Scientist: A tryptophan sits in a strand at this site on a bacterial aldoketomutase, with acidic loops nearby. Our binder is a nanobody, and both chains are numbered sequentially.

The target: MEIKSRFDHFNINVTDLDRSIAFYDKALGLRETGRKEASDGGFTLVYLGDGQSPFRLELTWLRDHATAPYELGENESHLCMRVAGDYDAVREHHRAMGCVCYENHDMGLYFINDPDDYWIEILPLK

The starting binder: EVQLVESGGGLVQPGGSLRLSCVGSGRYFNNRPMGWYRQAPGQEPEFLARIFTSGGTSYADSVKGRFTISRDLAKSTVYLQMDYLKPEDTAVYYCNAPGPSRLFSAWGQGTQVTVSS

Backbone model:
Amino acid sequence: MEIKSRFDHFNINVTDLDRSIAFYDKALGLRETGRKEASDGGFTLVYLGDGQSPFRLELTWLRDHATAPYELGENESHLCMRVAGDYDAVREHHRAMGCVCYENHDMGLYFINDPDDYWIEILPLK
Amino acid sequence: EVQLVESGGGLVQPGGSLRLSCVGSGRYFNNRPMGWYRQAPGQEPEFLARIFTSGGTSYADSVKGRFTISRDLAKSTVYLQMDYLKPEDTAVYYCNAPGPSRLFSAWGQGTQVTVSS
């Protein structure tokens, strides 16, 4: 049988939903497209979209893990976002935010980190 | 790029204490998580502790309660305070700044810690 599939979403766990929503809006222009709350308050899921594709970033908040950072290991995975327009101007915006954490001149790319230390690779669109 | 230099190792008696230092350089050093690892002869490297950019910390079970990681951003330095040292703590200790993958991680040269009477 031939399996057909598509990318749907990627999840990260965050300790402060409002902080993360604000970060992704300011840094990447991502907007909330939906949310789901447990009836007992045990978790909240927030979905962020780019307005251009059906793929979403899922933010998971767990009541029982809201006071301690998540152990992310050795950065063995990361999200990548391509940004339109003036790449150098976008990088200066991220520098002004204080979120640039890695830059590689030979490869022509940089990374930003979010409030929970998740890394996002930033590439130019094209 | 980030460059790391460890210091503070040496010979100490069982039950003693040492404080290791890792001085970092590079434009984004202060916005990188930092970790400590150790490797004894003939052993695989062992993760010990990590400090996140938020200031939060994480420890391996083998050292929890005895080792403390901390960071002084003004001095671009990460510390590992090691208390109640045991002979099995004998190893070369390395600090590490994870990159976007293992290929781009930065490591120090290591500092030897020897716990013996």

Colleague: The binder's CDR3 rests against that tryptophan, the target's Trp119, while CDR2 meets the target's Glu71 and Asp117. All structures and outcomes here are computed, and none comes from an assay.

Scientist: Each step mutates the binder's working design, the best so far. If we swap in Tyr28→Phe and Phe52→Tyr, does it hold the target any differently?

Colleague: Yes, it is predicted to hold better, so both mutations stay. In CDR1, Phe28 gives up hydrogen bonds to the target's Arg95 and Glu103 but still lies against Val100, Cys101 and Glu103. In CDR2, the new hydroxyl lets Tyr52 hydrogen-bond to the target backbone at Leu72 and Gly73. Neither mutation can take sole credit.

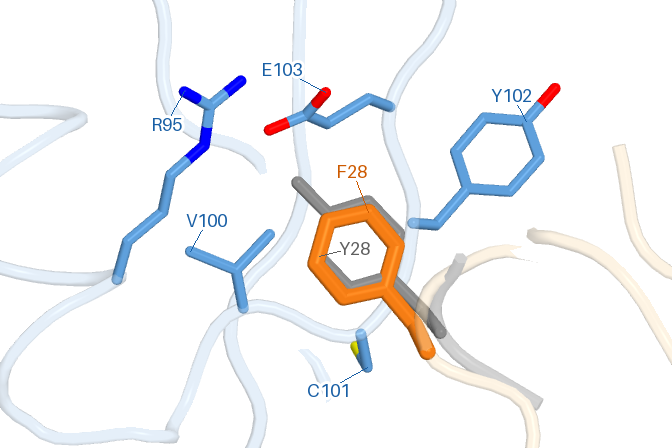
Tyr28→Phe near the target's Arg95, Val100 and Glu103, with the old side chain gray, the new one orange and target residues blue. Only one of the repeated predictions is pictured each time, with dashes for its possible hydrogen bonds; a bond that most other predictions lack is treated as absent in the text.

Scientist: Does Pro33→Lys, in CDR1, impair binding?

Colleague: No, it improves predicted binding and joins the working design. The proline leaned on the target's Trp119. The lysine forms a salt bridge with Asp117 and a hydrogen bond to Asn75, so a long, positive side chain seems to suit this acidic surface.

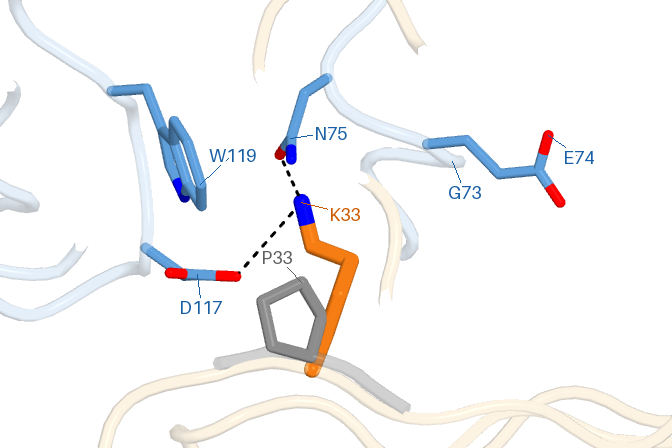
Pro33→Lys with the target's Asn75, Asp117 and Trp119.

Scientist: Does Tyr52→Asn hurt binding?

Colleague: No, predicted binding is essentially unchanged, and Tyr52 stays. The asparagine loses the ring's packing and the bond to the target's Gly73 backbone. The binder's Arg50 picks up that bond and a salt bridge with Glu71, which may compensate here.

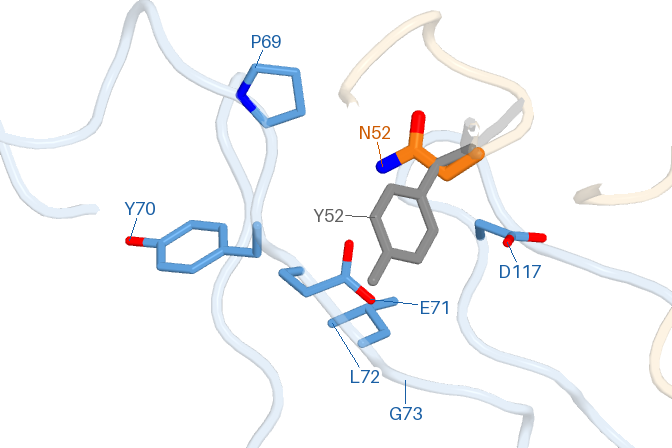
Tyr52→Asn beside the target loop from Pro69 to Gly73.

Scientist: True or false: relative to the working design, Asn96→Ile would favor binding.

Colleague: True, by a large predicted margin, and it is carried forward. At the base of CDR3, the asparagine only grazed the target's Glu74, and the isoleucine makes no lasting contact, so its own contacts don't explain the gain. The effect may be indirect: the binder's Lys33 now also bonds to the target's Asp117 backbone, and its framework Tyr37 settles against Glu74.

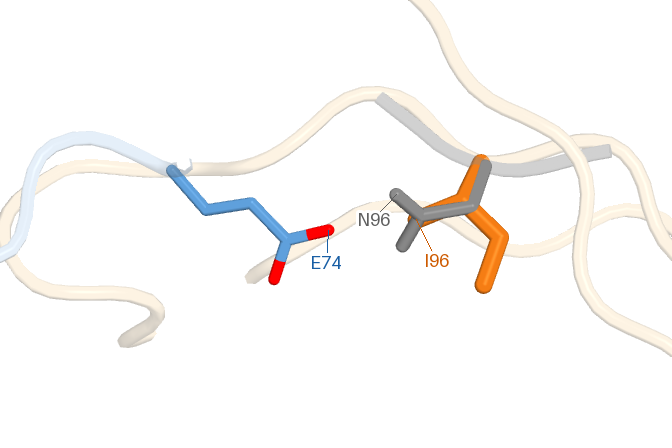
Asn96→Ile with the target's Glu74.

Scientist: Tell me whether Thr53→Gly, in CDR2, gains or loses affinity.

Colleague: It loses predicted affinity, so Thr53 stays. The threonine hydrogen-bonds to the target's Asn113 and Asp117 and nestles against the latter. Glycine keeps only the bond from its backbone to Asp117, suggesting that the side chain matters.

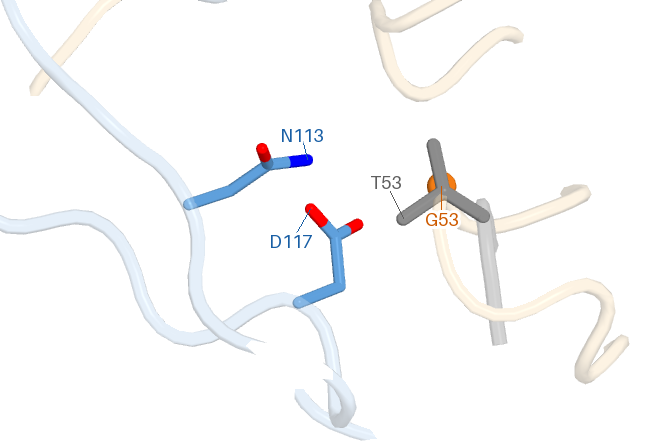
Thr53→Gly with the target's Asn113 and Asp117.

Scientist: With Phe104→Tyr in CDR3, does the binder hold on any differently?

Colleague: Not really; the prediction is about the same, and Phe104 remains. Either ring just brushes the target's Tyr102 and Met107, and the added hydroxyl finds no partner on the target.

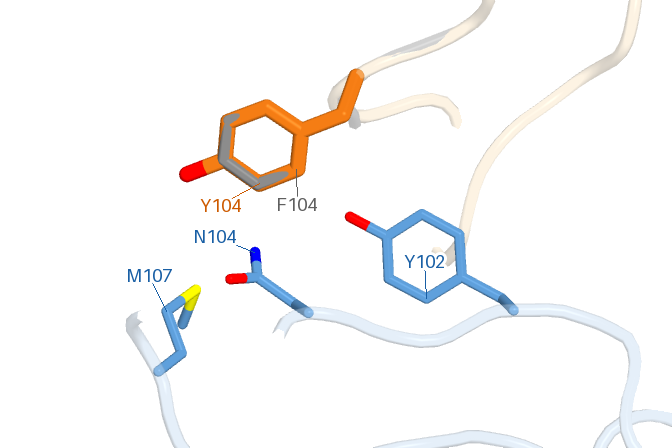
Phe104→Tyr near the target's Tyr102, Asn104 and Met107.

Scientist: Does Tyr52→Gln impair binding?

Colleague: Yes, predicted binding is badly impaired, so we keep tyrosine. Its ring fits against the target's Glu71, Leu72, Gly73 and Asp117 while it bonds to the loop's backbone. Glutamine merely skims them. Asparagine was tolerated, but before Ile96 arrived, so the comparisons differ.

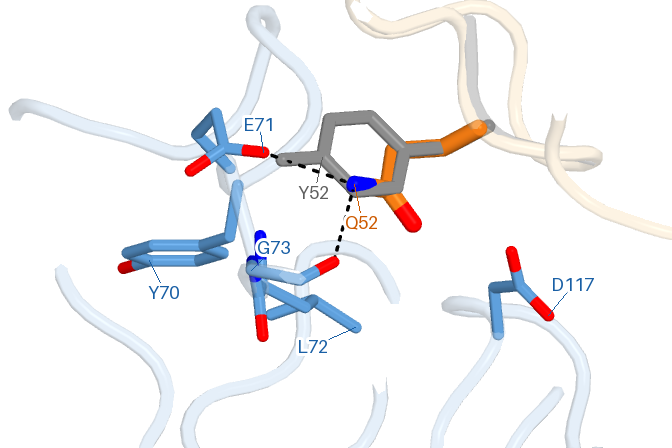
Tyr52→Gln with the target's Glu71, Leu72, Gly73 and Asp117.

Scientist: Do Ser54→Thr and Gly56→Arg, both in CDR2, hurt binding?

Colleague: Yes, greatly in the prediction, and both are dropped. Thr54 adds contact with the target's Pro69, and Arg56 gains a salt bridge with Glu71. However, the binder's Lys33 loses its bond to the Asp117 backbone, and Tyr52 slips off Asp117. The new contacts may come at the expense of better ones.

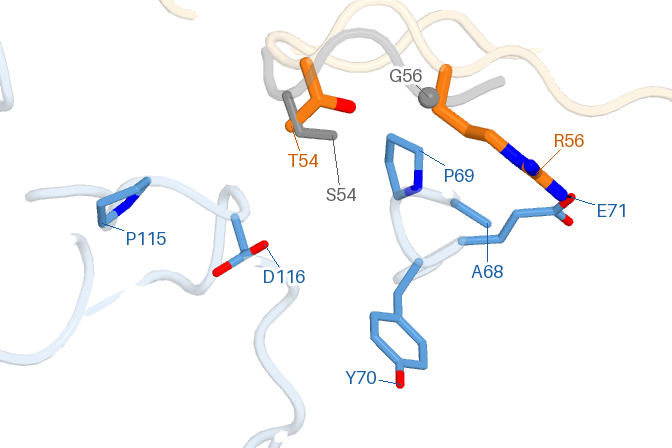
Ser54→Thr and Gly56→Arg near the target's Pro69, Glu71 and Asp116.

Scientist: True or false: Thr53→Asn would favor binding.

Colleague: False; it is predicted to disfavor binding and is set aside. Asparagine still touches the target's Asp117 but, like glycine, lacks the side-chain hydrogen bonds to Asn113 and Asp117. Polarity alone seems insufficient without threonine's geometry.

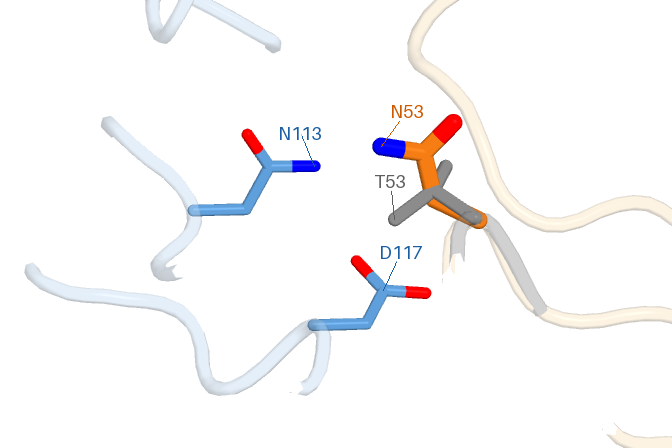
Thr53→Asn with the target's Asn113 and Asp117.

Scientist: Tell me whether Arg32→Phe together with Tyr52→Asn gains or loses affinity.

Colleague: The pair loses a great deal of predicted affinity and is discarded. In CDR1, Phe32 keeps the arginine's contact with the target's Trp119 but not Cys101. Asn52 trades the tyrosine's contacts for a bond to the Tyr70 backbone. The binder's Asn31 also loses bonds to Gly98, Val100 and Asn113. Asn52 was neutral only in an earlier design, so we can't blame Phe32 alone.

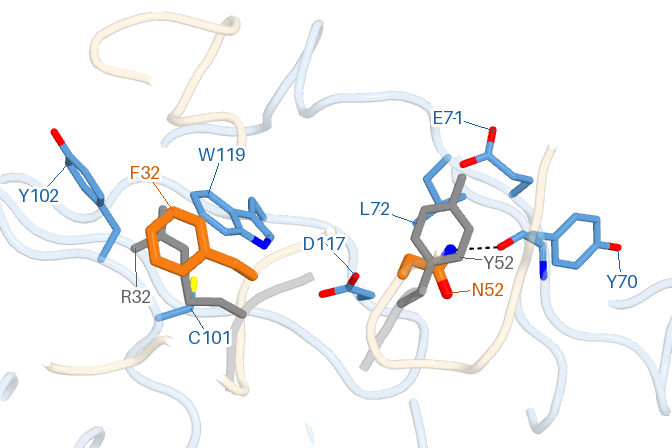
Arg32→Phe and Tyr52→Asn with the target's Tyr70, Cys101 and Trp119.

Scientist: If we swap in Lys33→Pro, does the hold change?

Colleague: Yes, the modelled hold is far weaker, so Lys33 stays. Proline returns to the target's Trp119 and gives up the links to Asn75 and Asp117. This mirrors the earlier step and supports the value of lysine's charge and reach.

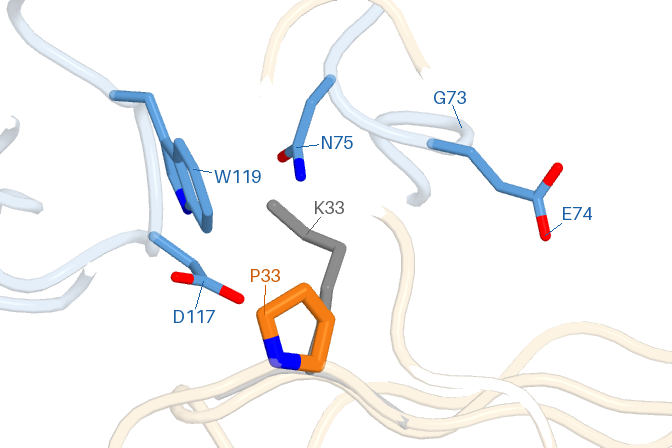
Lys33→Pro with the target's Asn75, Asp117 and Trp119.

Scientist: Does Gly56→Ser impair binding?

Colleague: Yes, predicted binding suffers, and glycine is retained. Serine sits closer against the target's Pro69, but the binder's Lys33 and Tyr52 lose contacts with Asp117, as in the variant containing Arg56. A side chain here may nudge CDR2 out of position.

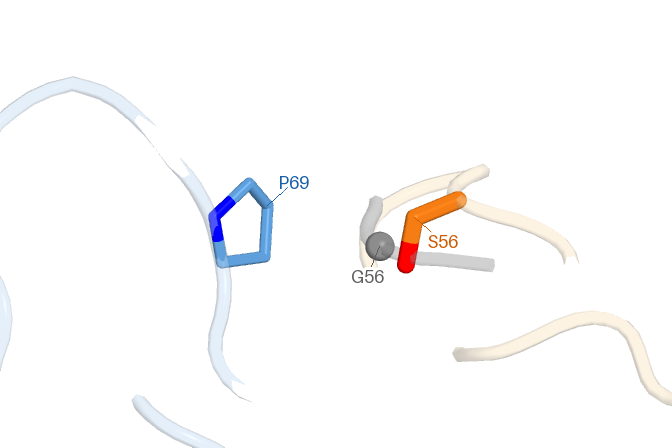
Gly56→Ser beside the target's Pro69.

Scientist: Does Arg50→Glu, in CDR2, hurt binding?

Colleague: Yes, it is predicted to hurt severely, so Arg50 stays. The arginine lies along the target's Gly73 and forms a salt bridge with Glu74. Glutamate loses that bridge and is probably repelled by the acidic loop. The binder's Tyr37 also loses its packing against Glu74.

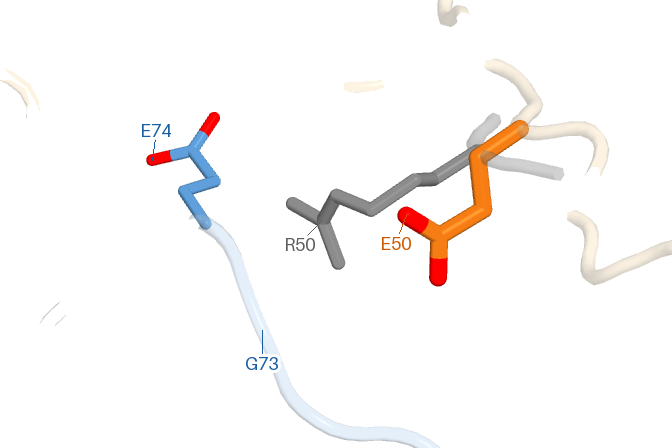
Arg50→Glu with the target's Gly73 and Glu74.

Scientist: True or false: Pro98→Gly, in CDR3, would favor binding.

Colleague: False; computed binding is weaker, and we keep proline. It rests against the target's Glu74 while its backbone bonds to Asn75. Glycine does neither, perhaps because the more flexible loop no longer holds that shape.

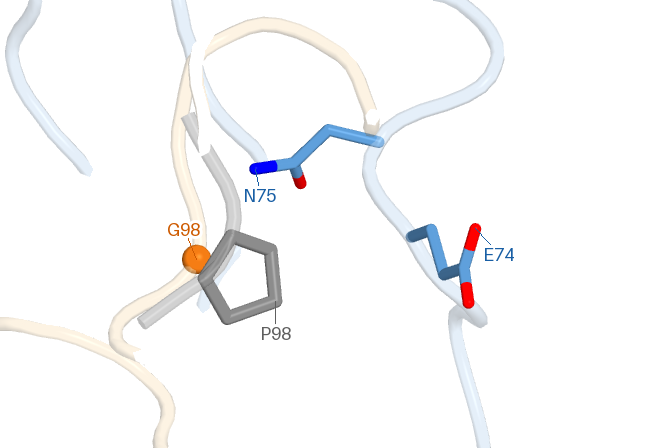
Pro98→Gly with the target's Glu74 and Asn75.

Scientist: Tell me whether Tyr52→Ile with Arg102→Gln gains or loses affinity.

Colleague: It loses predicted affinity, so neither is kept. Ile52 touches the target's Leu72 and Asp117 but lacks the tyrosine's bonds to the loop backbone. In CDR3, Gln102 replaces a salt bridge to Glu74 with a neutral hydrogen bond. Either change could contribute.

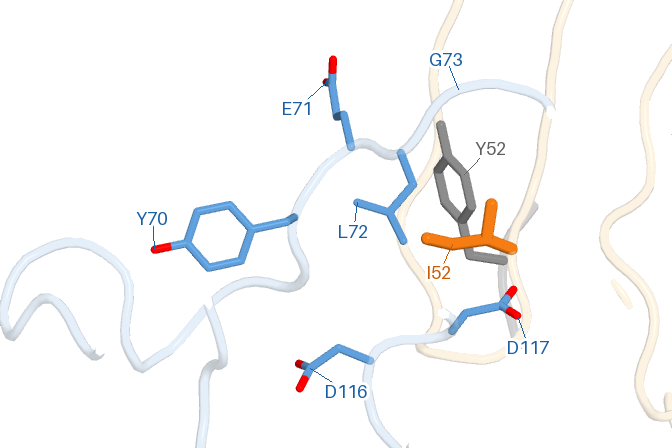
Tyr52→Ile with the target's Leu72, Gly73 and Asp117.

Scientist: If we swap in Ser54→Arg and Gly55→Leu, does the binder hold on differently?

Colleague: Yes, it is expected to hold less well, and both are left out. Arg54 gives up the serine's contact with the target's Asp116 and bonds to the Pro115 backbone, but comes near the positive Arg19. Leu55 finds no stable partner. Repulsion or an altered CDR2 turn could be responsible.

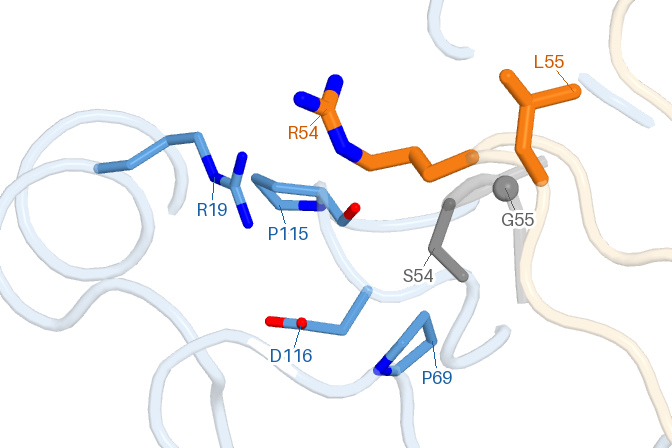
Ser54→Arg and Gly55→Leu near the target's Arg19, Pro115 and Asp116.

Scientist: Do Arg27→Tyr and Phe28→Trp, in CDR1, impair binding?

Colleague: Yes, predicted binding falls sharply, so neither stays. Tyr27 replaces a like-charge encounter with packing against the target's Arg95, and Trp28 touches the same residues as phenylalanine. That doesn't explain the loss, but the binder's Lys33, Tyr52 and Thr53 all lose contacts with Asp117, so the added bulk may shift the whole binder.

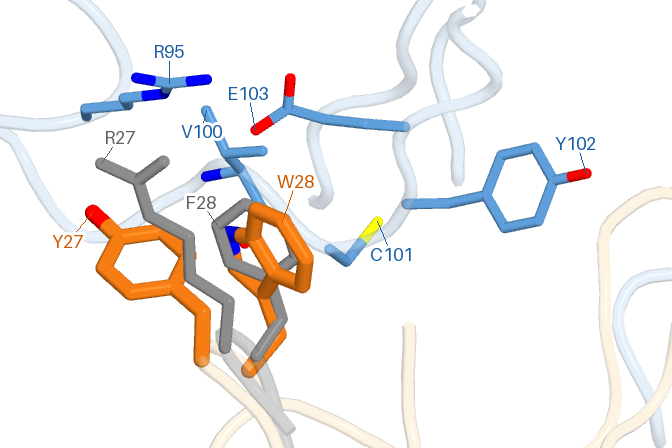
Arg27→Tyr and Phe28→Trp with the target's Arg95, Val100 and Glu103.

Scientist: Which design comes out best?

Colleague: The one carrying Tyr28→Phe, Pro33→Lys, Phe52→Tyr and Asn96→Ile. It is predicted to bind far better than the start, with a confidently modelled interface.

Its sequence: EVQLVESGGGLVQPGGSLRLSCVGSGRFFNNRKMGWYRQAPGQEPEFLARIYTSGGTSYADSVKGRFTISRDLAKSTVYLQMDYLKPEDTAVYYCIAPGPSRLFSAWGQGTQVTVSS

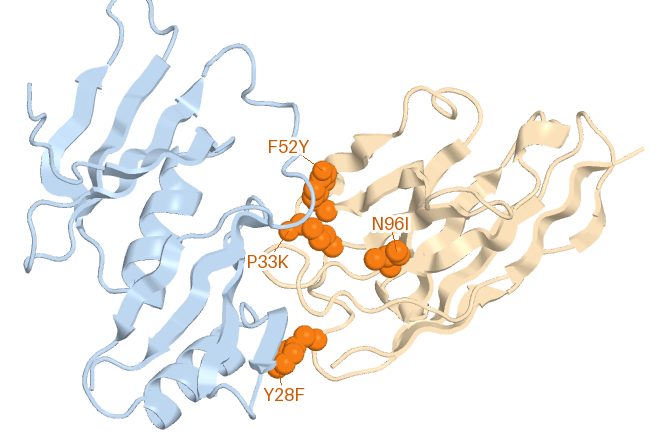
The final complex, with the target pale blue, the binder pale orange and side chains that differ from the start as orange spheres.

Scientist: So what does this target want from a binder?

Colleague: The predictions favor positive side chains facing its acidic residues: the binder's Lys33 at Asp117, and Arg50 and probably Arg102 at Glu74. They favor the binder's Tyr52 for packing and bonding along the Glu71 to Gly73 loop, and Thr53 for a hydroxyl placed by Asn113 and Asp117. In CDR3 they favor a rigid Pro98 and a hydrophobic Ile96, which seems to act indirectly. The binder's Phe28, Arg32 and Pro100 cover the patch around the target's Cys101 and Trp119, though none is changed alone.

They disfavor a negative charge at binder position 50, larger residues across 54 to 56, and the bulkier aromatic pair at 27 and 28. New contacts tend not to pay when the existing hold on the target's Asp117 and Glu74 loosens.